# Designing a minibinder for a homeodomain-like protein

The target is a homeodomain-like domain-containing protein from Eubacteriales.

Target sequence: MTRDIYRKQLIDLYAEGRSVDEICAEHNVPKSTFYRWIRKARSAQPDISEDDIRTIVMRIEQLEEETMTYKKILQLIKKVDK

Starting binder: SLKEEIEELERKYERAKALVDLFEKQYGGRYEELEALLERLEKNSKDTELARKLRKAAEIRKKKIEEIAEEMREVLSRIEKKLEKLKKEQ

Here is the predicted structure of the unmutated complex.
């Protein structure tokens, strides 16, 4: 029970914009364990594959990487404007 | 010289614009793929809480990217106006 509440709290952090890398590092949780917890939070949904959820999370993480790249491009563009 | 200044700024502007255009195109395509997956999860999932959380995670990151993209376009517009001003002085 306490373990399930803890897992839900970490998934909530992810939903609120914290990265998997950040959550796992701060809470000393392997990434594979965190992805497994997301699968458990899915509950019994037989028409949704484990691979589908994994793919969704991977695509969300790609957005995080793109945000960092965009920030770098913005800084370069600001130098041109100076 | 003014001619050299214009040529340098124009080169930098063109490179900056090309990077922004490429990134926005790639982001748009990747987000369309993610949107389709989220819609499938929402239509086929009995656990609406998980679907809602994953949608929220995606939308927060989309908002961050779009805010940065807006700022990038504003900076590009200012550089374009600076180029127009310098060319009038030529």
């Amino acid at each position: 029970m306490t373990r399930d509440i803890y897992r839900k709290q970490l998934i909530d952090l992810y939903a609120e914009g914290r990265s998997v890398d950040e959550i796992c590092a701060e809470h000393n949780v392997p990434k594979s364990t965190f992805y497994r917890w997301i699968r458990k939070a899915r509950s019994a949904q037989p028409d949704i594959s484990e691979d589908d959820i994994r793919t969704i999370v991977m695509r969300i993480e790609q957005l995080e990487e793109e945000t960092m790249t965009y920030k770098k491009i913005l800084q370069l563009i600001k130098k041109v404007d100076k | 010289s003014l001619k050299e200044e214009i040529e340098e700024l124009e080169r930098k502007y063109e490179r900056a614009k090309a990077l922004v255009d490429l990134f926005e195109k790639q982001y748009g395509g990747r987000y369309e793929e993610l949107e389709a997956l989220l819609e499938r999860l929402e239509k086929n999932s009995k656990d609406t809480e998980l679907a809602r959380k994953l949608r929220k995670a995606a939308e927060i990151r989309k908002k961050k990217i779009e805010e940065i993209a807006e700022e990038m376009r504003e900076v590009l517009s200012r550089i374009e106006k600076k180029l127009e001003k310098l060319k009038k002085e030529q």

All structures here are modelled, so every binding effect is a prediction rather than a measurement.

## Leucine 41 to aspartate, arginine 61 to histidine

Is it true that these substitutions cost the binder some affinity? True, predicted binding falls.

In the binder's first helix, Leu41 rests against target Ile48 and Ile56. In its second, Arg61 hydrogen-bonds to the target backbone at Tyr14 and Arg18 and forms a salt bridge with Glu64. The variant has no reliable pose. A charge among isoleucines and a shorter reach at 61 could both hurt.

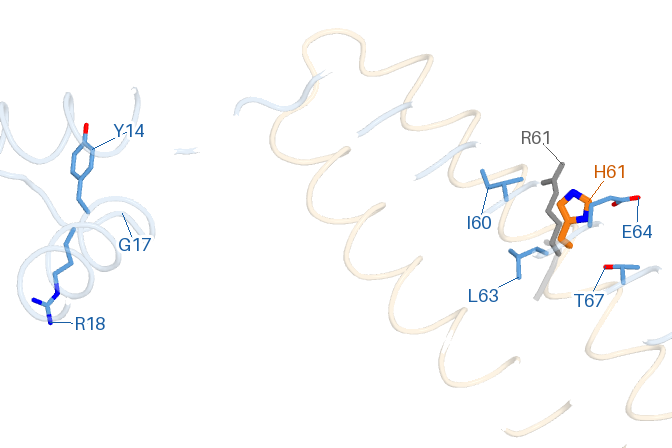
Arginine 61 to histidine near target Tyr14, Arg18 and Glu64, with the old side chain gray, the new orange and the target blue. Dashes in these pictures mark polar contacts in a single prediction; only those that persist from model to model count as bonds in the text.

## Lysine 82 to arginine

Is this substitution favourable or unfavourable? Neither; it looks neutral in the model.

Late in the second helix, Lys82 hydrogen-bonds to the backbone of target Asp81. Arginine keeps that bond and adds one to Val80, apparently to little effect. The starting design remains the baseline.

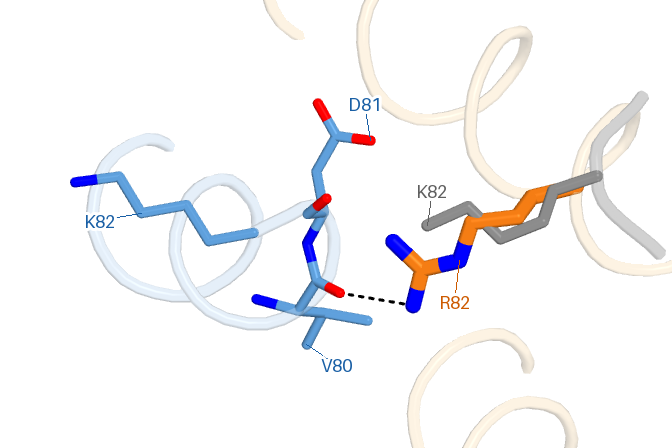
Lysine 82 to arginine beside target Val80 and Asp81.

## Arginine 78 to leucine, isoleucine 79 to leucine

Would you expect this pair to push affinity up or down? Down, by the prediction.

In the second helix, Arg78 forms a salt bridge with target Asp81, while Ile79 lies against target Val80 and Asp81. Leucine cannot make that bridge, but with two substitutions and no trustworthy pose, the cause stays open.

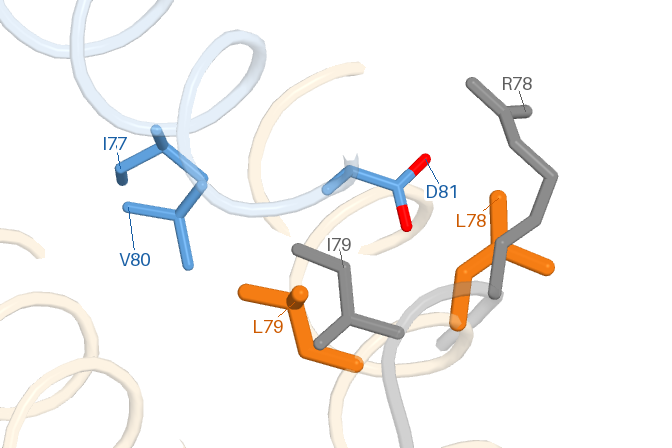
Leucines replacing Arg78 and Ile79 near target Ile77, Val80 and Asp81.

## Alanine 16 to tryptophan, glutamate 71 to tryptophan

Does this design bind more tightly than the baseline? No, its computed binding is weaker.

Ala16, in the first helix, touches target Ile77. Glu71, in the second, meets target Leu74 and pairs with Lys78. No dependable pose emerges; the large rings may crowd the interface, and the charge pair is no longer possible.

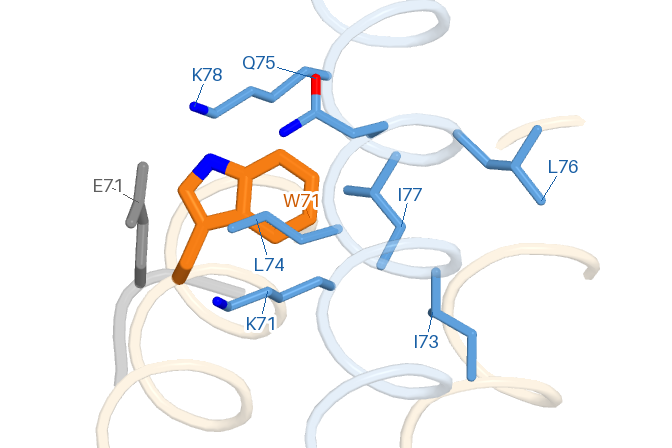
Glutamate 71 to tryptophan, overlaid on the earlier pose near target Leu74 and Lys78.

## Glutamate 24 to serine, alanine 57 to valine, isoleucine 79 to alanine

True or false: does this trio give up some binding? True, the model predicts a loss.

In the baseline, Glu24 shares a backbone hydrogen bond with target Tyr70, Ala57 nestles against target Tyr14, Ala15 and Ile60, and Ile79 covers target Val80. Alanine at 79 offers less nonpolar surface, but without a credible pose no one substitution can be blamed.

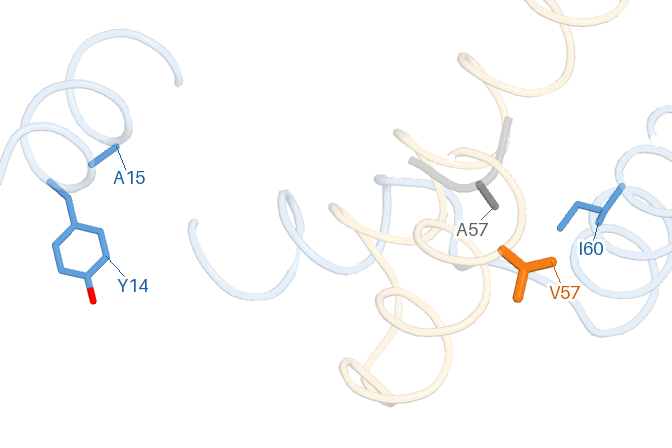
Alanine 57 to valine beside target Tyr14, Ala15 and Ile60.

## Tyrosine 31 to histidine

Is this substitution good or bad for binding? Good, according to the model.

Tyr31, midway along the first helix, leans on target Leu63, whereas histidine makes no lasting contact with the target. The contacts don't explain the gain. This design becomes the baseline.

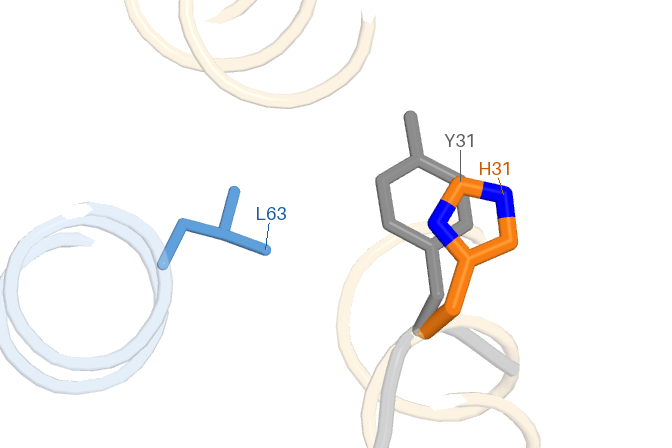
Tyrosine 31 to histidine near target Leu63.

## Arginine 30 to lysine, alanine 57 to asparagine

Which way do you think these move affinity? Predicted affinity goes down.

Arg30, in the first helix, forms a salt bridge with target Glu66; lysine only grazes target Arg59. Asparagine at 57 gives up alanine's contacts with target Tyr14 and Ala15 and just brushes Ile60. Binder His31 gains a hydrogen bond to target Glu66, seemingly too little to compensate.

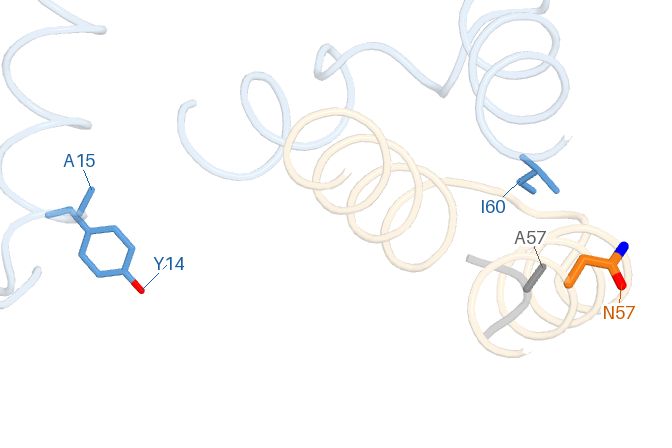
Alanine 57 to asparagine near target Tyr14, Ala15 and Ile60.

## Serine 45 to glycine, leucine 50 to methionine, lysine 53 to arginine

Does this variant hold the target more tightly? No, modelled binding is essentially unchanged.

Position 45, in the loop between the helices, contributes little either way. Methionine at 50 meets target Ile53 in place of leucine's Ala41 and Arg42. Arginine at 53 drops lysine's salt bridge with target Asp12 and its other contacts. Either these contacts matter little or the changes cancel, and the baseline stands.

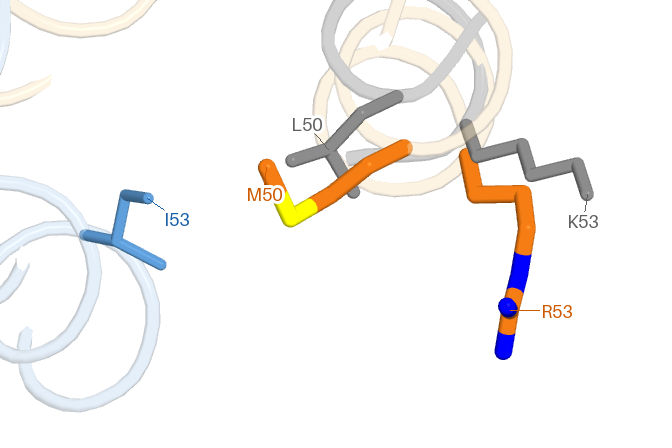
Leucine 50 to methionine and lysine 53 to arginine, with the old binder overlaid on the new pose near target Ile53.

## Lysine 12 to tyrosine, leucine 37 to glutamate, glutamate 49 to leucine

Is it true that this combination sacrifices binding? True, and the predicted loss is large.

Lys12 touches target Val80, Leu37 sits on target Thr55 and Ile56, and Glu49 lies close to the like-charged target Asp12. The variant finds no convincing pose. Putting a charge into Leu37's largely nonpolar site is a plausible culprit, though it is not tested alone.

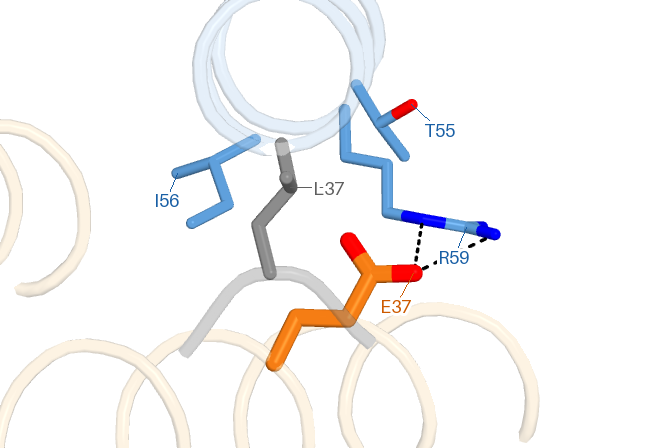
Leucine 37 to glutamate near target Thr55, Ile56 and Arg59.

## Glutamate 71 to tyrosine

Is this substitution favourable or unfavourable? Unfavourable, in the prediction.

Tyrosine keeps glutamate's contact with target Leu74 but loses the salt bridge to Lys78. This single substitution suggests that the negative charge matters, which also fits the earlier design with tryptophan here.

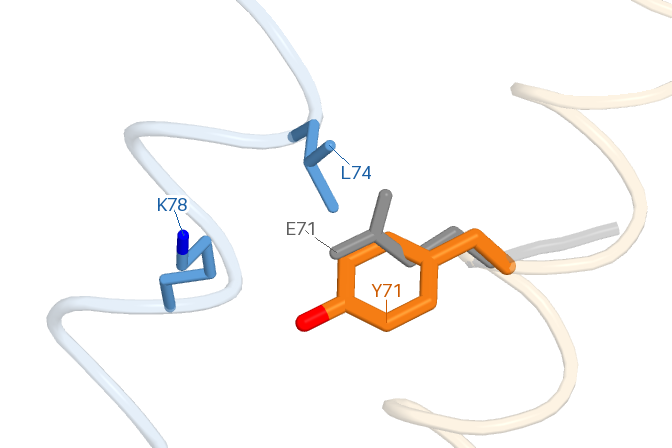
Glutamate 71 to tyrosine beside target Leu74 and Lys78.

## Leucine 54 to proline

What is your guess, affinity up or down? Computed affinity is down.

Leu54, within the second helix, presses on target Ile56. Proline only skims target Ile56 and Ile60, and binder Leu41 and Leu50 lose contacts too. Proline lacks the backbone NH that a helix uses for hydrogen bonding, so distortion probably adds to the lost packing.

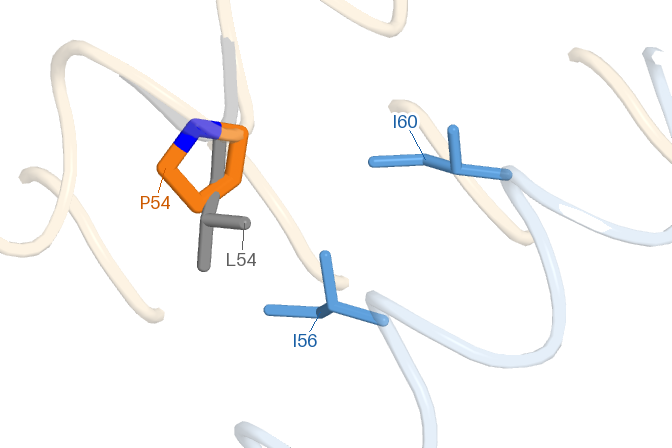
Leucine 54 to proline, with the old binder overlaid on the new pose near target Ile56 and Ile60.

## Lysine 56 to isoleucine, isoleucine 60 to tryptophan

Does this design bind more tightly than the baseline? No, it is predicted to bind more weakly.

In the second helix, Lys56 lies against target Ala15, and Ile60 against target Glu16 and Gly17. The new isoleucine hardly reaches Ala15, and tryptophan keeps only Gly17. These hydrophobic replacements appear to fit this surface less well.

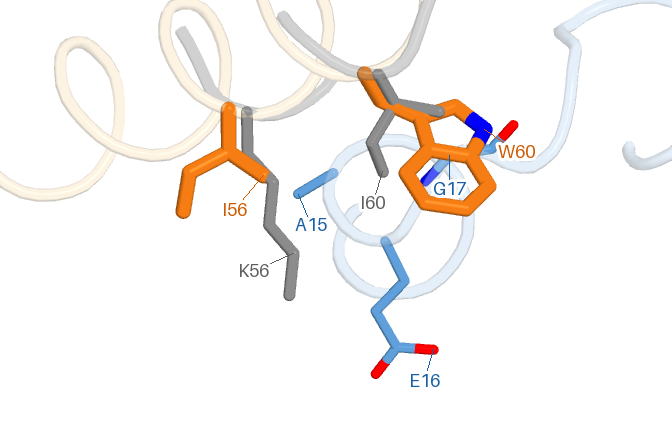
Lysine 56 to isoleucine and isoleucine 60 to tryptophan near target Ala15, Glu16 and Gly17.

## Glutamate 33 to valine, lysine 46 to leucine, alanine 58 to proline

True or false: do these substitutions weaken binding? True, modelled binding drops sharply.

Glu33 forms a salt bridge with target Arg59, Lys46 grazes target Ser43 and Gln45 from the loop, and Ala58 touches target Ile60. No reliable pose remains. The missing charge pair and a proline in mid-helix are both reasonable suspects.

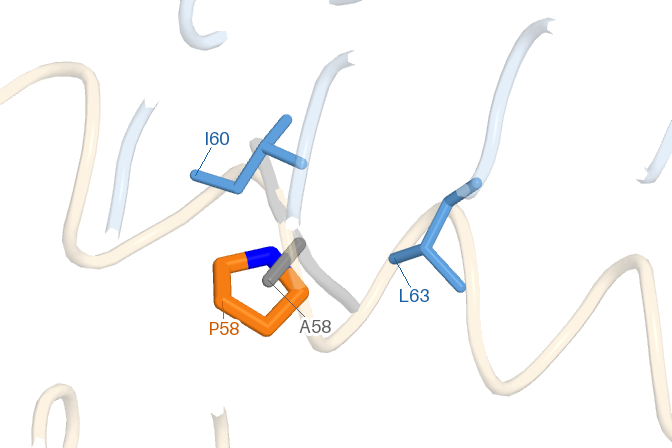
Alanine 58 to proline, overlaid on the earlier pose near target Ile60 and Leu63.

## Threonine 48 to proline, arginine 52 to tyrosine

Does this pair help or harm binding? It helps, and the predicted gain is large.

Neither original residue, both early in the second helix, makes steady contact with the target. Pro48 now sits against target Tyr35, Ile38 and Arg39. Tyr52 fits among target Val20, Asp21, Lys31 and Tyr35, hydrogen-bonding to Asp21 and Lys31. Binder Glu42 also gains contacts with target Tyr14 and Arg42.

Proline is easily accommodated at a helix start, and tyrosine supplies both a ring and a hydroxyl, which probably suits this mixed patch. The two share the credit, and this design becomes the baseline.

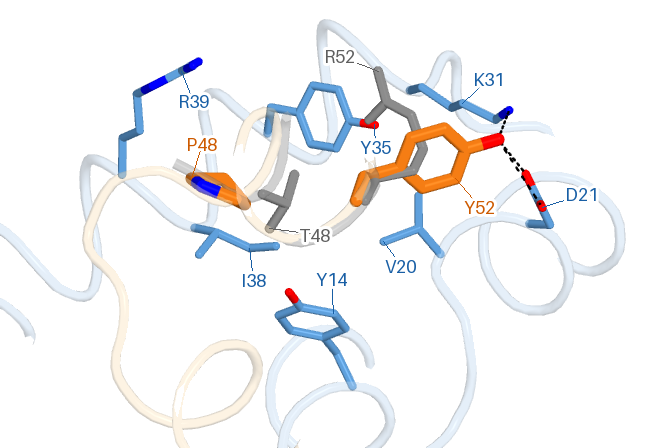
Threonine 48 to proline and arginine 52 to tyrosine, with the old binder overlaid on the new pose near target Asp21, Lys31, Tyr35 and Ile38.

## Asparagine 44 to tyrosine

Would you say affinity rises or falls? Neither, the model suggests.

At the end of the first helix, both residues make a backbone hydrogen bond with target Gln45, which may be why the side chain matters little. Binder Glu42 loses its bond to target Tyr14 without apparent cost. Asn44 stays.

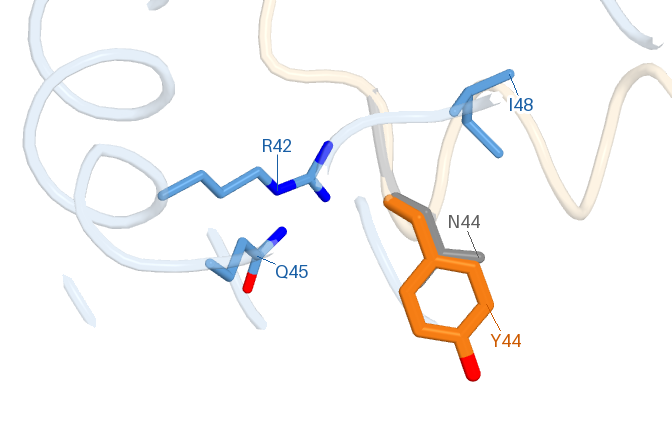
Asparagine 44 to tyrosine near target Arg42, Gln45 and Ile48.

## Isoleucine 79 to lysine

Does the lysine variant bind more tightly? No, predicted binding is about the same.

Lysine trades isoleucine's contact with target Val80 for a salt bridge to Asp81 and a hydrogen bond to the Ile77 backbone. Meanwhile, binder Arg78 and Lys82 lose their bonds to target Asp81. It looks like an even exchange, and Ile79 stays.

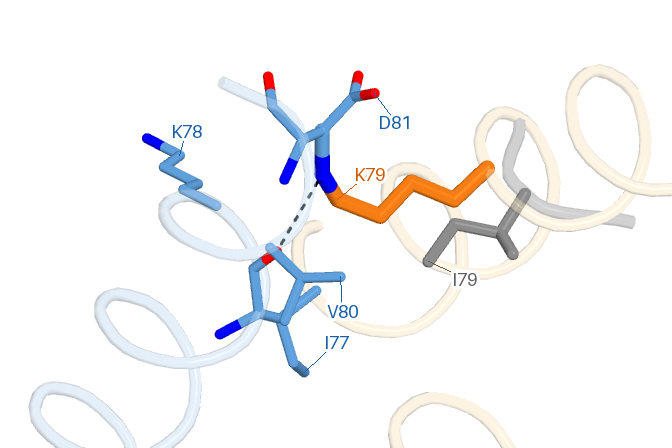
Isoleucine 79 to lysine near target Ile77, Val80 and Asp81.

## Phenylalanine 23 to glutamine, arginine 30 to leucine, alanine 57 to leucine

Is it true that this trio costs binding? False; it gains binding in the model.

Gln23 keeps phenylalanine's contacts with target Thr69, Tyr70 and Ile73 and adds a backbone hydrogen bond with Tyr70. Leu30 gives up the salt bridge to target Glu66, but removes a positive charge near Arg59 and extends the packing to Gln62 and Leu63. Leu57, like alanine, touches target Ile60.

Less repulsion and broader packing may explain the gain, though no substitution is isolated. All three enter the baseline.

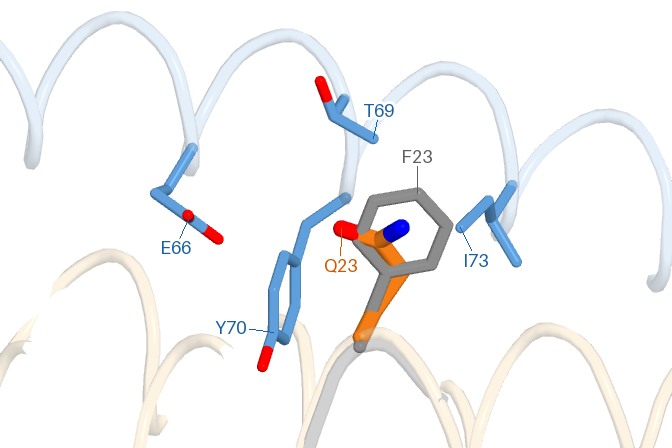
Phenylalanine 23 to glutamine near target Thr69, Tyr70 and Ile73.

## Glutamate 49 to glycine

Is this substitution favourable or unfavourable? Strongly unfavourable, by the prediction.

In this baseline, Glu49 rests on target Tyr35, which glycine scarcely reaches. Binder Asn44, Lys46 and Tyr52 also lose contacts with target Gln45, Arg42 and Asp21, respectively. Glycine's flexibility may loosen the start of the second helix. Glu49 stays.

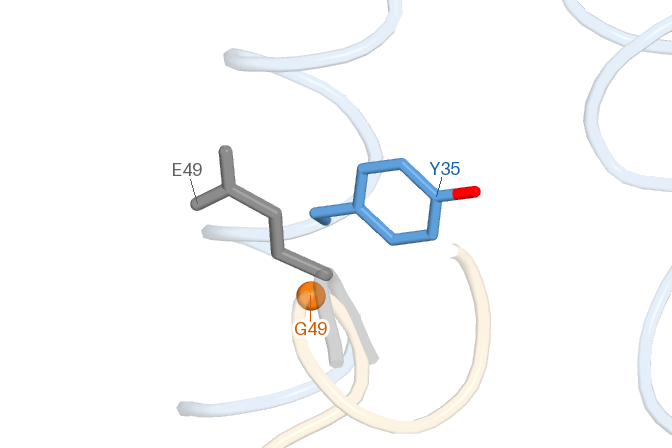
Glutamate 49 to glycine beside target Tyr35.

## What the target wants from a binder

The best design carries His31, Pro48, Tyr52, Gln23, Leu30 and Leu57, and its predicted binding is far better than the starting design's.

Final binder: SLKEEIEELERKYERAKALVDLQEKQYGGLHEELEALLERLEKNSKDPELAYKLRKLAEIRKKKIEEIAEEMREVLSRIEKKLEKLKKEQ

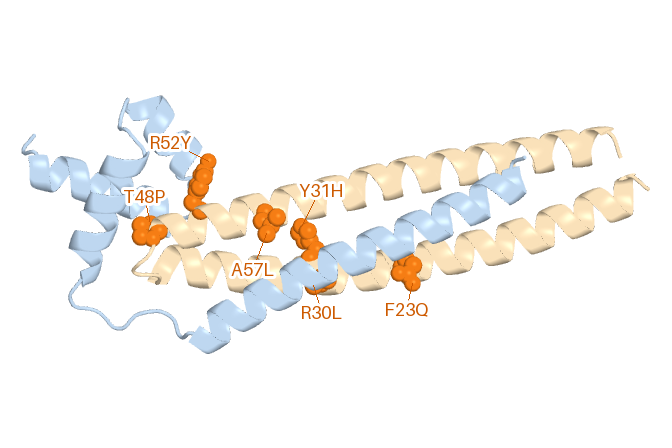
The final complex, with the target pale blue, the binder pale orange and substituted side chains as orange spheres.

The predictions favor two helices with nonpolar side chains along the target's stretch from Ile56 to Val80. Binder Leu30, Leu34, Leu37, Leu41, Leu54 and Leu57 cover the region around target Ile56, Ile60 and Leu63, while binder Ile65, Ile68, Met72 and Val75 continue along target Tyr70, Leu74 and Ile77.

The largest predicted gain comes from engaging the patch around target Tyr35, with proline at 48 and a hydrogen-bonding aromatic at 52, alongside Glu49. The models also favor histidine over tyrosine at 31 and an acid at 71 facing target Lys78. The best design keeps salt bridges from binder Glu33, Arg61 and Arg78 to target Arg59, Glu64 and Asp81, while binder positions 44, 79 and 82 tolerate the single substitutions tried.

The predictions argue against glycine at 49, proline inside the second helix and aromatics at 71. Less certainly, since these come with other changes, they disfavor acids in place of Leu37 or Leu41.